# Minibinder design against a Paenibacillus SLH domain

The binder covers a mostly hydrophobic helical surface with charged residues along its edge. The target is an SLH domain-containing protein from Paenibacillus; SLH domains commonly anchor proteins to the bacterial cell surface. All structures and outcomes here were computed by a structure prediction model, and none has been confirmed by experiment.

Target: MNGYADGSFKPNATITRAEMVTMISRVMNLSVLSTGARASYSDVSSGHWAADAIEQASSAKLIQGISASSFAPDRKAARAEAVTLILRALESDSKIKAMIEGL

Starting binder: DKQEIMNFIAVLQIILEYADPKDDPREDVKKLIKKLERIRNKLYKKFKGVDYSKSIEFGKKAFDEFKADFEKAQQ

The two are predicted to dock like this:
């Protein structure tokens, strides 16, 4: 078996912080969690392909920049960051949170 | 819908699998990953009739589509 599923699944391929936040924003509606405050990072212009997702996730306090002015969108997403973001997102959805707590 | 919720969890788990494992030996990271696994396992037990291999396939397909979109956007 040449492992077509294994070939299409590449565990050593690493997503960036911009990709991680954008993927989560596509499966969750982060705009309802936003406080309206804008996160402004000098390394994320308004035309950046992930700018909206980064602003929404930062405004919802699901993820932070590496400093007050830098997000590092092309940096590899650490697993610690990913799991923290995921857990925060799950707690933000009241239906999922209630199901988790009712276990 | 139970299947939709488990599909959603599978996407999140796959995003985690593609994150950089550099910090996995840290004890605080291990605890957080275990917490997510416990949530998933409890949902598996509660949601009878969910086809979890179908959820994994959905998550892999969604991830591949996201990556293709991102590669296009970075050109």
């Amino acid at each position: 078996m040449n492992g077509y599923a294994d070939g299409s699944f590449k565990p050593n391929a690493t997503i960036t912080r911009a990709e991680m936040v954008t993927m989560i924003s596509r499966v969750m509606n982060l705009s309802v969690l936003s406080t309206g405050a804008r996160a402004s990072y000098s390394d994320v212009s308004s035309g950046h392909w992930a700018a909206d997702a980064i602003e929404q996730a930062s405004s919802a306090k699901l993820i932070q920049g590496i400093s007050a002015s830098s997000f590092a969108p092309d940096r590899k997403a650490a697993r610690a960051e990913a799991v923290t973001l995921i857990l925060r997102a799950l707690e933000s959805d009241s239906k999922i949170k209630a199901m988790i707590e009712g276990l | 819908d139970k299947q939709e919720i488990m599909n959603f969890i599978a996407v999140l788990q796959i995003i985690l699998e593609y994150a950089d494992p550099k910090d996995d030996p840290r004890e605080d990271v291990k605890k957080l990953i275990k917490k997510l696994e416990r949530i998933r396992n409890k949902l598996y037990k509660k949601f009878k009739g969910v086809d979890y291999s179908k959820s994994i396939e959905f998550g892999k397909k969604a991830f591949d589509e996201f990556k293709a979109d991102f590669e296009k956007a970075q050109q």

The starting binder was a bundle of three helices. In helix 1, Phe8 and Leu12 met the target's Ile24, Val27, Ile86 and Leu90. In helix 2, Leu32 and Leu36 met its Val83 and Leu87. In helix 3, Phe63, Phe66 and Phe70 ran from the target's Met23 to its Trp49, while Lys67 and Asp69 formed salt bridges with its Glu19 and Arg26. The loop after helix 1 sat against the target's Arg79.

Each design below was built on the reference, the best design so far. It replaced the reference only if it was predicted to be better.

## 1. D20E/V29M

Asp20, in the loop after helix 1, shared backbone hydrogen bonds with the target's Ala77 and Arg79. Val29, in helix 2, touched the target's Ala80.

D20E/V29M appeared to impair binding to the target, by a plain margin in the prediction. Glu20 kept the backbone bonds and also reached the target's Thr14 and Lys76, while Met29 moved to Arg79 and Val83. The pose shifted, and the binder's Asp24 lost its salt bridge with Arg79. That lost charge pairing may have contributed, but the two mutations were not separated.

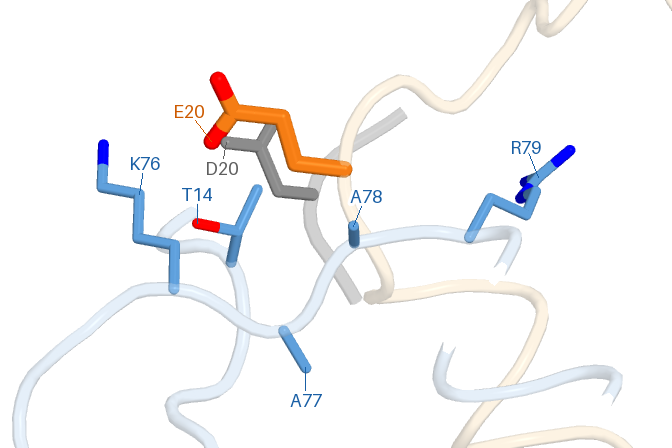
Close-up of D20E, with the old side chain in gray, the new one in orange, and target residues including Lys76, Ala77 and Arg79 in blue. In every panel, a dashed line is a polar contact in that particular model; the description keeps to bonds found in a majority of the models.

## 2. I15V/A19Q/P21W

Ile15, in helix 1, contacted the target's Met23. In the following loop, Ala19 contacted the target's Arg79 and Pro21 sat at the edge of its reach.

Relative to the reference, I15V/A19Q/P21W probably bound far worse, according to the model. No trustworthy complex was predicted, so there were no new contacts to interpret. Gln is much larger than Ala, and crowding at position 19 is one possible cause, though the three mutations came together.

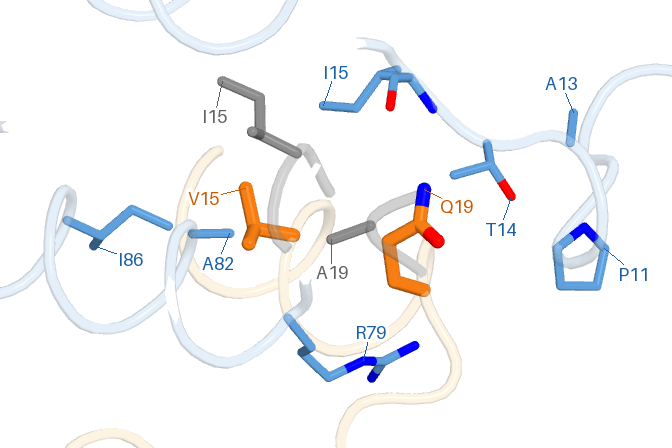
Close-up of I15V and A19Q laid onto the earlier design's pose, with target residues including Met-free loop neighbors Ala13 and Ile15, and Arg79, Ala82 and Ile86.

## 3. K60W/F63Y

Both positions are in helix 3. Lys60 had no lasting contact with the target, while Phe63 touched the target's Ile15 and Met23.

In this model, K60W/F63Y rendered the binder no more or less sticky toward the target. Trp60 still found no lasting contact. Tyr63 kept Met23 but lost the target's Ile15, which suggests that this one contact was dispensable. The reference stayed as it was.

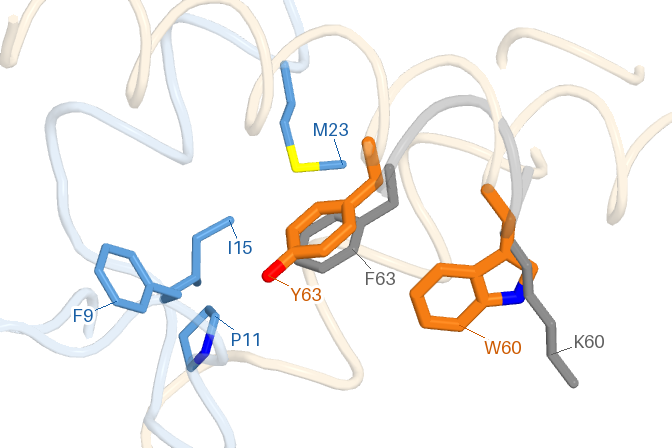
Close-up of K60W and F63Y, with the target's Phe9, Pro11, Ile15 and Met23.

## 4. D23E/L32F/F70W

Asp23, in the first loop, lay near the target's Ala78. Leu32, in helix 2, contacted the target's Val83 and Leu87, and Phe70, in helix 3, contacted its Glu19 and Trp49.

Introduced into this binder, D23E/L32F/F70W was a predicted setback for binding, of plain size. Phe32 kept its old contacts and added the target's Ile86 and Leu90. Trp70 kept Trp49 but lost Glu19, and Glu23 ended up at the margin of Arg79. Nearby, the binder's Lys35 lost Leu87 and its Leu36 lost Val83. The bulkier ring at position 32 may have displaced these neighbors, but no single mutation can be blamed.

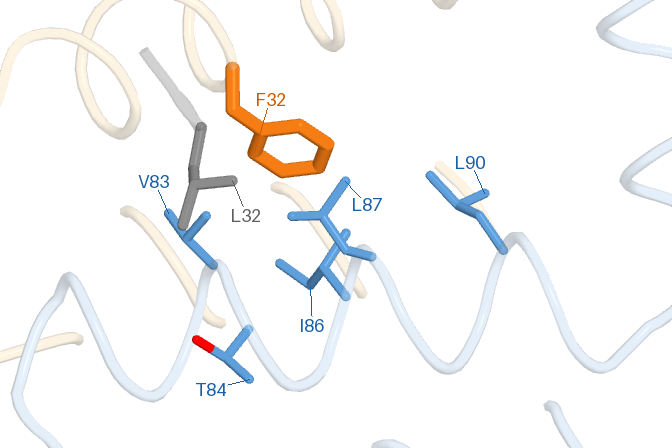
Close-up of L32F, with the target's Val83, Thr84, Ile86, Leu87 and Leu90.

## 5. L16T/F70R

Leu16, near the end of helix 1, touched the target's Arg79, Ala82 and Val83. Phe70, in helix 3, touched its Glu19 and Trp49.

L16T/F70R appeared to have no effect on predicted binding to the target. Thr16 gave up the side-chain contacts, but its backbone formed a hydrogen bond to Arg79. Arg70 formed a salt bridge with the target's Glu19 and lost Trp49, while the binder's Lys67 lost its own salt bridge with Glu19. One positive charge probably stood in for the other. Neither mutation was kept.

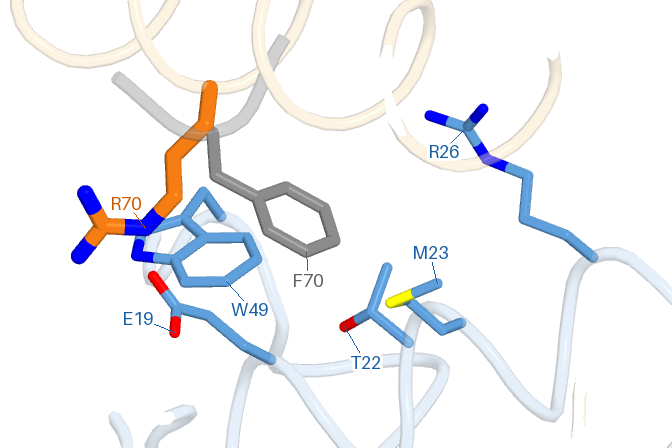
Close-up of F70R, with the target's Glu19, Thr22, Met23, Arg26 and Trp49.

## 6. I15V/F66E

Ile15, in helix 1, contacted the target's Met23. Phe66, in helix 3, contacted its Met23, Arg26 and Val27.

Relative to the reference, I15V/F66E probably bound the same, as modelled. The pose shifted, and Val15 touched the target's Ala82 and Ile86 instead of Met23. Glu66 exchanged its predecessor's hydrophobic contacts for a salt bridge with Arg26. That pairing of opposite charges may have offset the loss. The result also makes I15V an unlikely sole cause of the collapse in design 2.

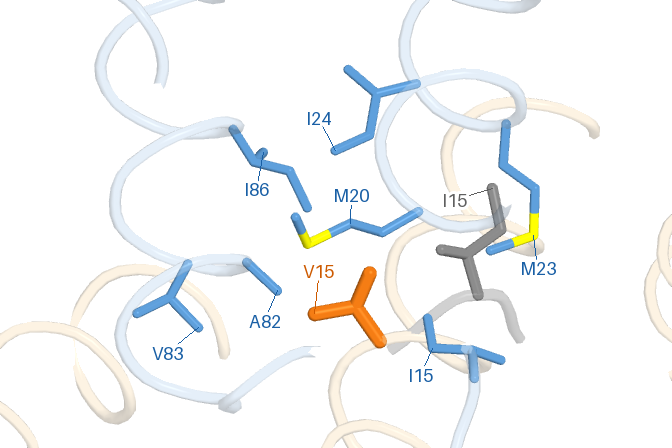
Close-up of I15V, with target residues including Met23, Ile24, Ala82 and Ile86.

## 7. P21Y/F70R

Pro21, in the first loop, sat at the edge of the target's Arg79. Phe70, in helix 3, touched Glu19 and Trp49 on the target.

In this model, P21Y/F70R rendered the binder no more or less sticky toward the target. Tyr21 made firmer contact with Arg79, and Arg70 formed a salt bridge with Glu19 while keeping Trp49. Meanwhile, the binder's Leu16 lost Arg79, Ala82 and Val83 and gained Ile86. These gains and losses plausibly balanced. The reference was unchanged.

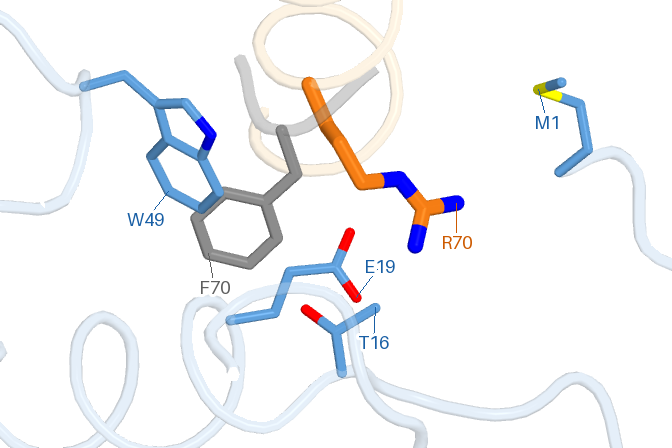
Close-up of F70R with the old binder laid onto the new pose, showing the target's Met1, Thr16, Glu19 and Trp49.

## 8. A19Y/K67R

Ala19, in the first loop, touched the target's Arg79. Lys67, in helix 3, formed a salt bridge with the target's Glu19 and touched its Met23.

Introduced into this binder, A19Y/K67R was a large setback for predicted binding. The model again gave no reliable complex, so the new contacts are unknown. Arg keeps the positive charge of Lys, which makes the bulk of Tyr19 the likelier problem, although neither mutation was tested alone.

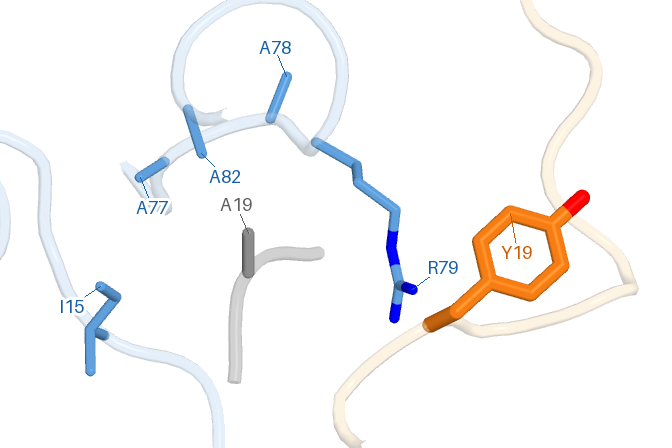
Close-up of A19Y laid onto the earlier design's pose, with the target's Ile15, Ala77, Ala78, Arg79 and Ala82.

## 9. F8L/K35L/K42I

Phe8, in helix 1, contacted the target's Val27, Met28, Leu90 and Ile96. In helix 2, Lys35 touched the target's Leu87 and formed a salt bridge with its Glu91, while Lys42 touched its Leu103.

F8L/K35L/K42I appeared to have no effect on predicted binding to the target. Leu8 kept only Val27 and Met28. Leu35 lost the salt bridge but reached Leu90 and Ile100, and Ile42 moved to Met99. The new hydrophobic contacts may have paid for the lost ones and for the salt bridge. None of the three mutations was carried forward.

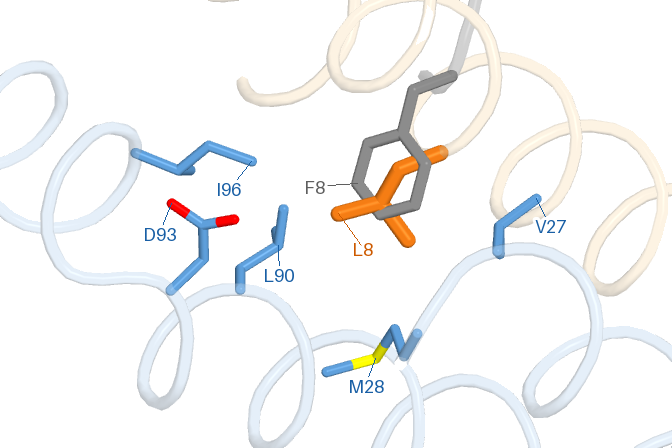
Close-up of F8L, with the target's Val27, Met28, Leu90, Asp93 and Ile96.

## 10. F8S/F63Q

Phe8, in helix 1, contacted the target's Val27, Met28, Leu90 and Ile96. Phe63, in helix 3, contacted its Ile15 and Met23.

Relative to the reference, F8S/F63Q probably bound the same in the prediction. The side chain of Ser8 formed a hydrogen bond to the backbone of the target's Val27, and Gln63 came only marginally close to Pro11. The binder's Leu12 gained Val27, but its Lys67 lost the salt bridge with Glu19. The contacts do not fully explain why so much lost hydrophobic surface cost so little.

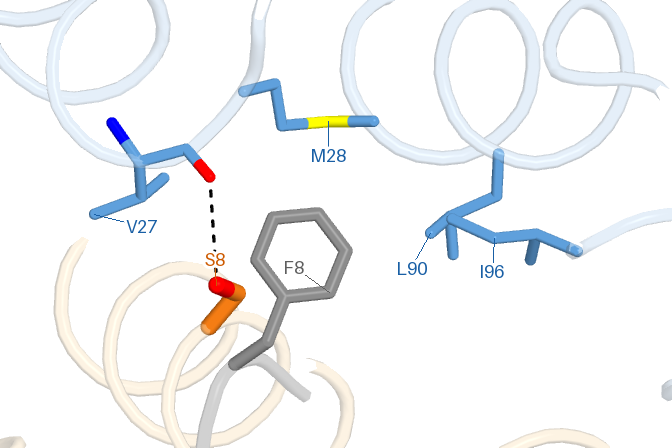
Close-up of F8S, with the target's Val27, Met28, Leu90 and Ile96.

## 11. F66Q/F70L

Both positions are in helix 3. Phe66 touched the target's Met23, Arg26 and Val27, and Phe70 touched its Glu19 and Trp49.

In this model, F66Q/F70L rendered the binder plainly stickier toward the target. The side chain of Gln66 formed a hydrogen bond to the backbone of Glu19 and touched Thr22 and Met23. Leu70 kept Trp49. A polar side chain at position 66 may suit this mixed part of the surface, but the gain belongs to the pair. Both mutations entered the reference.

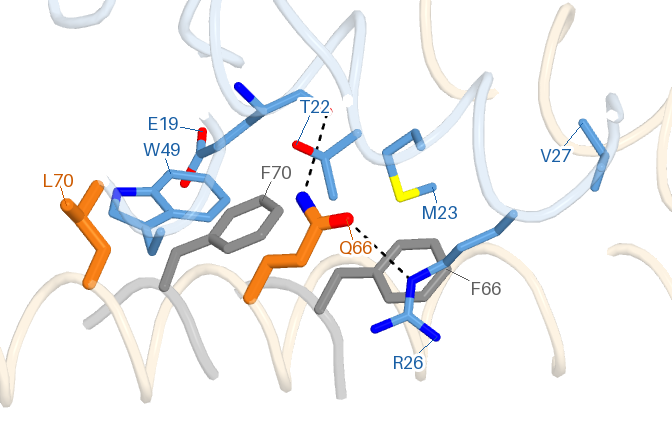
Close-up of F66Q and F70L, with target residues including Glu19, Thr22, Met23 and Trp49.

## 12. F8K/I14G/Y18N

All three positions are in helix 1. In the new reference, Phe8 touched the target's Val27, Met28, Ala89, Leu90 and Ile96, and Ile14 lay near its Met23. Tyr18 contacted the target's Ile15 and shared a backbone hydrogen bond with it.

Introduced into this binder, F8K/I14G/Y18N was a plain improvement for predicted binding. Lys8 kept only Val27, Gly14 touched nothing lasting, and Asn18 kept the backbone bond. As the pose shifted, the binder's Leu12 gained Ile24, Val27 and Met28. Leu12 may thus have taken over part of the hydrophobic contact that Phe8 gave up. All three mutations were carried forward, with no way to divide the credit.

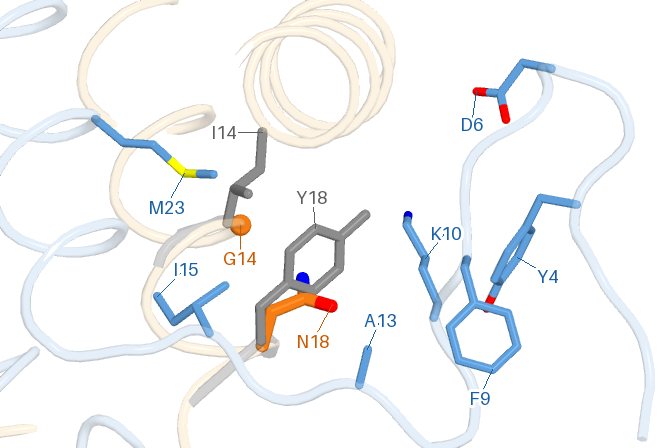
Close-up of I14G and Y18N, with target residues including Tyr4, Ala13, Ile15 and Met23.

## 13. N18Q/D69Q/Q74I

Asn18, at the end of helix 1, shared a backbone hydrogen bond with the target's Ile15. In helix 3, Asp69 formed a salt bridge with the target's Arg26, and Gln74 formed a hydrogen bond to its Glu19 and touched its Trp49.

N18Q/D69Q/Q74I appeared to impair binding to the target, plainly so in the prediction. Gln18 kept the backbone bond and added side-chain contact with Ile15. Gln69 was left at the margin of Arg26, and Ile74 kept Trp49 but lost the bond to Glu19. Neutral Gln cannot replace the charge pairing of Asp69, a likely but unisolated part of the loss.

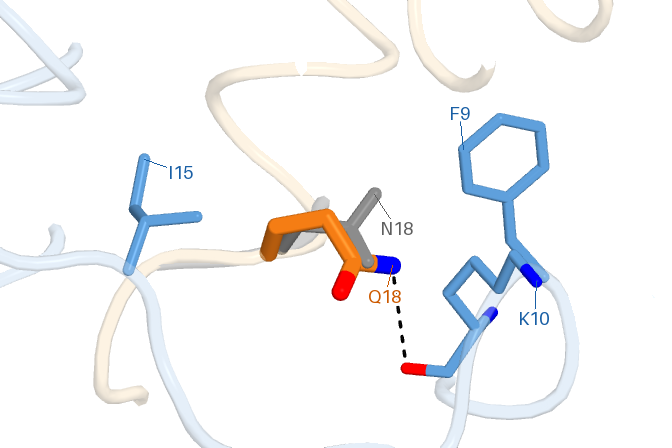
Close-up of N18Q, with the target's Phe9, Lys10 and Ile15.

## 14. V29T/K42R

Both positions are in helix 2. Val29 touched the target's Ala80, and Lys42 touched its Leu103.

Relative to the reference, V29T/K42R probably bound better, by a plain predicted margin. Thr29 kept Ala80, while Arg42 had no lasting contact. Elsewhere, the binder's Pro21 gained contact with Arg79. These small changes do not explain the gain. Both mutations joined the reference.

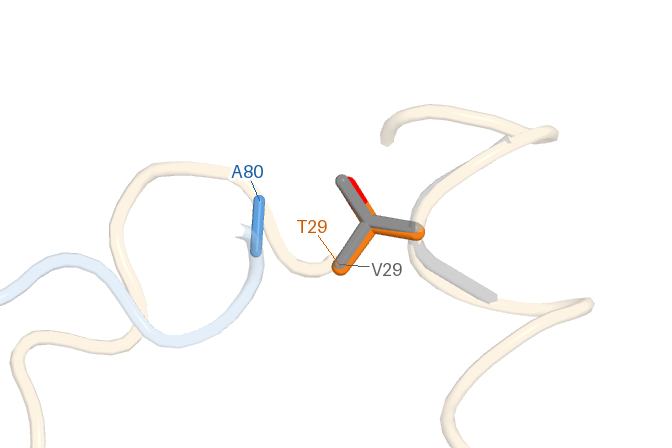
Close-up of V29T, with the target's Ala80.

## 15. L43D/D69Y

Leu43, in helix 2, contacted the target's Met99. Asp69, in helix 3, formed a salt bridge with its Arg26.

In this model, L43D/D69Y rendered the binder far less sticky toward the target. Asp43 lost contact altogether, and Tyr69 touched Arg26 without a salt bridge. The binder's Leu12 also lost Ile24 and Val27. A charged Asp is a poor stand-in for Leu beside Met99, which probably contributed, but the share of each mutation is unknown.

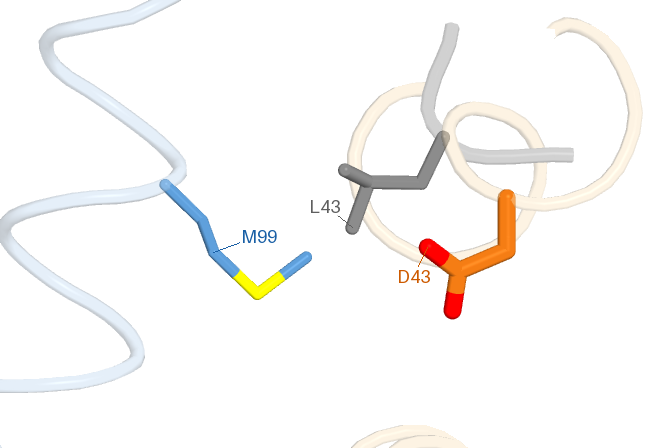
Close-up of L43D with the old binder laid onto the new pose, showing the target's Met99.

## 16. A19M/K60W/D69E

Ala19, in the first loop, touched the target's Ala77 and Arg79, and its backbone formed a hydrogen bond to Arg79. In helix 3, Lys60 had no lasting contact and Asp69 formed a salt bridge with the target's Arg26.

Introduced into this binder, A19M/K60W/D69E was a plain setback for predicted binding. Met19 kept its old contacts and added the target's Ile15, Ala78 and Ala82. Trp60 came near Gly3, and Glu69 kept the salt bridge. However, the binder's Glu17 and Asn18 lost their backbone hydrogen bonds with Arg79 and Ile15. The larger side chain at position 19 may have disturbed them, though this was not tested alone.

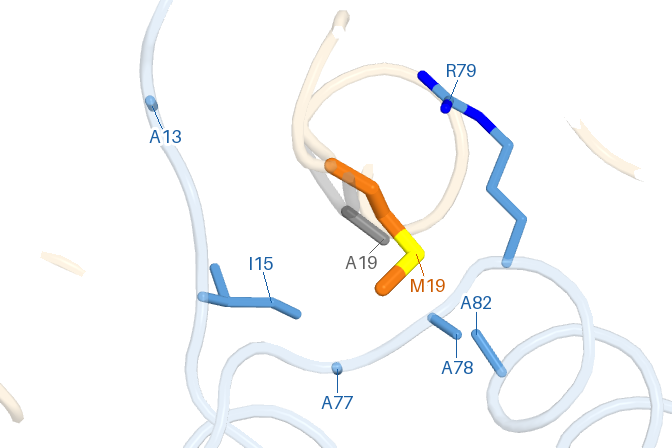
Close-up of A19M, with target residues including Ile15, Ala77, Ala78, Arg79 and Ala82.

## 17. L36F/S53E

Leu36, in helix 2, touched the target's Val83, Ile86 and Leu87. Ser53, in helix 3, had no lasting contact.

L36F/S53E appeared to have no effect on predicted binding to the target. Phe36 kept Ile86 and exchanged Val83 and Leu87 for Leu90, while Glu53 remained without contact. One hydrophobic side chain probably served about as well as the other here. The reference did not change.

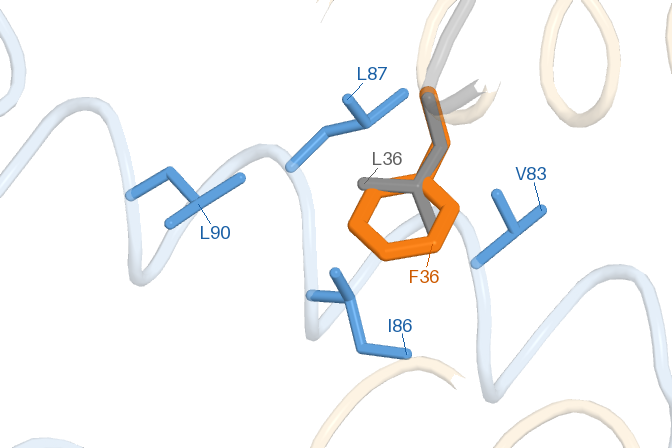
Close-up of L36F, with the target's Val83, Ile86, Leu87 and Leu90.

## 18. E17D/D69E

Glu17, near the end of helix 1, formed a hydrogen bond to the target's Arg79 through its backbone. Asp69, in helix 3, formed a salt bridge with the target's Arg26.

Relative to the reference, E17D/D69E probably bound the same, as computed. Asp17 formed a salt bridge with Arg79, while the neighboring Ala19 lost its backbone bond to that residue. Glu69 kept the salt bridge with Arg26, so either acid probably serves at position 69. Neither mutation was adopted.

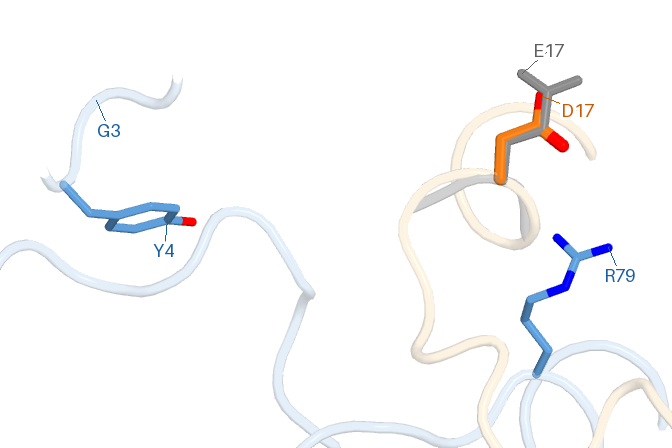
Close-up of E17D, with the target's Gly3, Tyr4 and Arg79.

## 19. D1Y/I33D/K46F

Asp1, at the start of the chain, had no lasting contact. In helix 2, Ile33 touched the target's Val83 and Lys46 lay at the margin of its Leu103.

In this model, D1Y/I33D/K46F rendered the binder far less sticky toward the target. Tyr1 came near Lys95, and Phe46 reached Met99. Asp33 lost Val83 but formed a salt bridge with Arg79, while the binder's Glu17 and Ala19 lost their backbone bonds to Arg79. Placing a charge where Ile33 had met Val83 probably hurt, but the mutations were not separated.

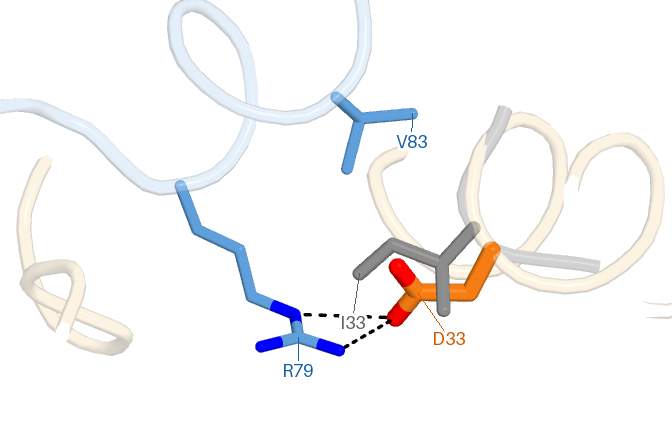
Close-up of I33D, with the target's Arg79 and Val83.

## Final design

The best design was the reference set by V29T/K42R. It carried F8K, I14G, Y18N, V29T, K42R, F66Q and F70L, and was predicted to bind far better than the starting binder.

Final binder: DKQEIMNKIAVLQGILENADPKDDPREDTKKLIKKLERIRNRLYKKFKGVDYSKSIEFGKKAFDEQKADLEKAQQ

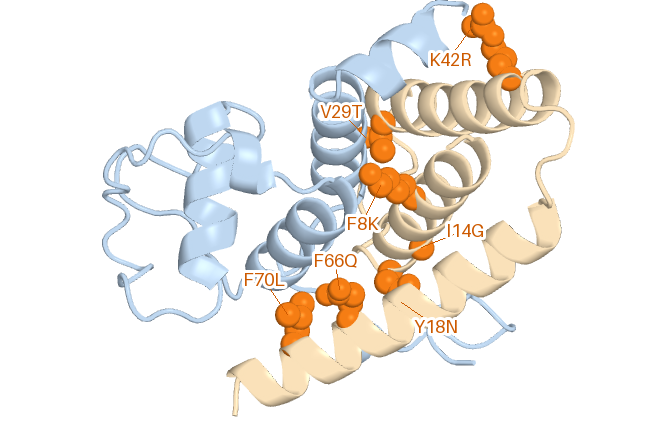
The whole final complex, with the target in pale blue, the binder in pale orange, and the side chains that differ from the start shown as orange spheres.

## What this target wants from a binder

The predictions favor a hydrophobic core on helices 1 and 2. In the final model, Leu12, Leu32, Ile33, Leu36 and Leu43 met the target's Ile24, Val27, Val83, Ile86, Leu87, Leu90 and Met99. Position 36 accepted Leu or Phe. Asp at position 33 or 43 appeared only in designs predicted to be far worse, so charge is best avoided there, even though Asp33 gained a salt bridge.

Position 8 was more forgiving: Leu and Ser appeared in neutral designs and Lys in an improved one, so a large aromatic was not required. In helix 3, position 66 did best with Gln in a pair with Leu70. Position 70 also tolerated Arg, which can pair with the target's Glu19.

Position 69 should keep an acid facing the target's Arg26. Glu was tolerated alongside E17D, while both designs that removed the charge were predicted to be worse, each with other mutations present.

The loop against the target's Arg79 calls for a small residue at position 19. Gln, Tyr and Met all appeared in designs that lost ground, never alone, but consistently enough to make Ala the safer choice. Backbone hydrogen bonds from this loop to Ala77 and Arg79 are also worth preserving, although keeping them did not guarantee a good prediction.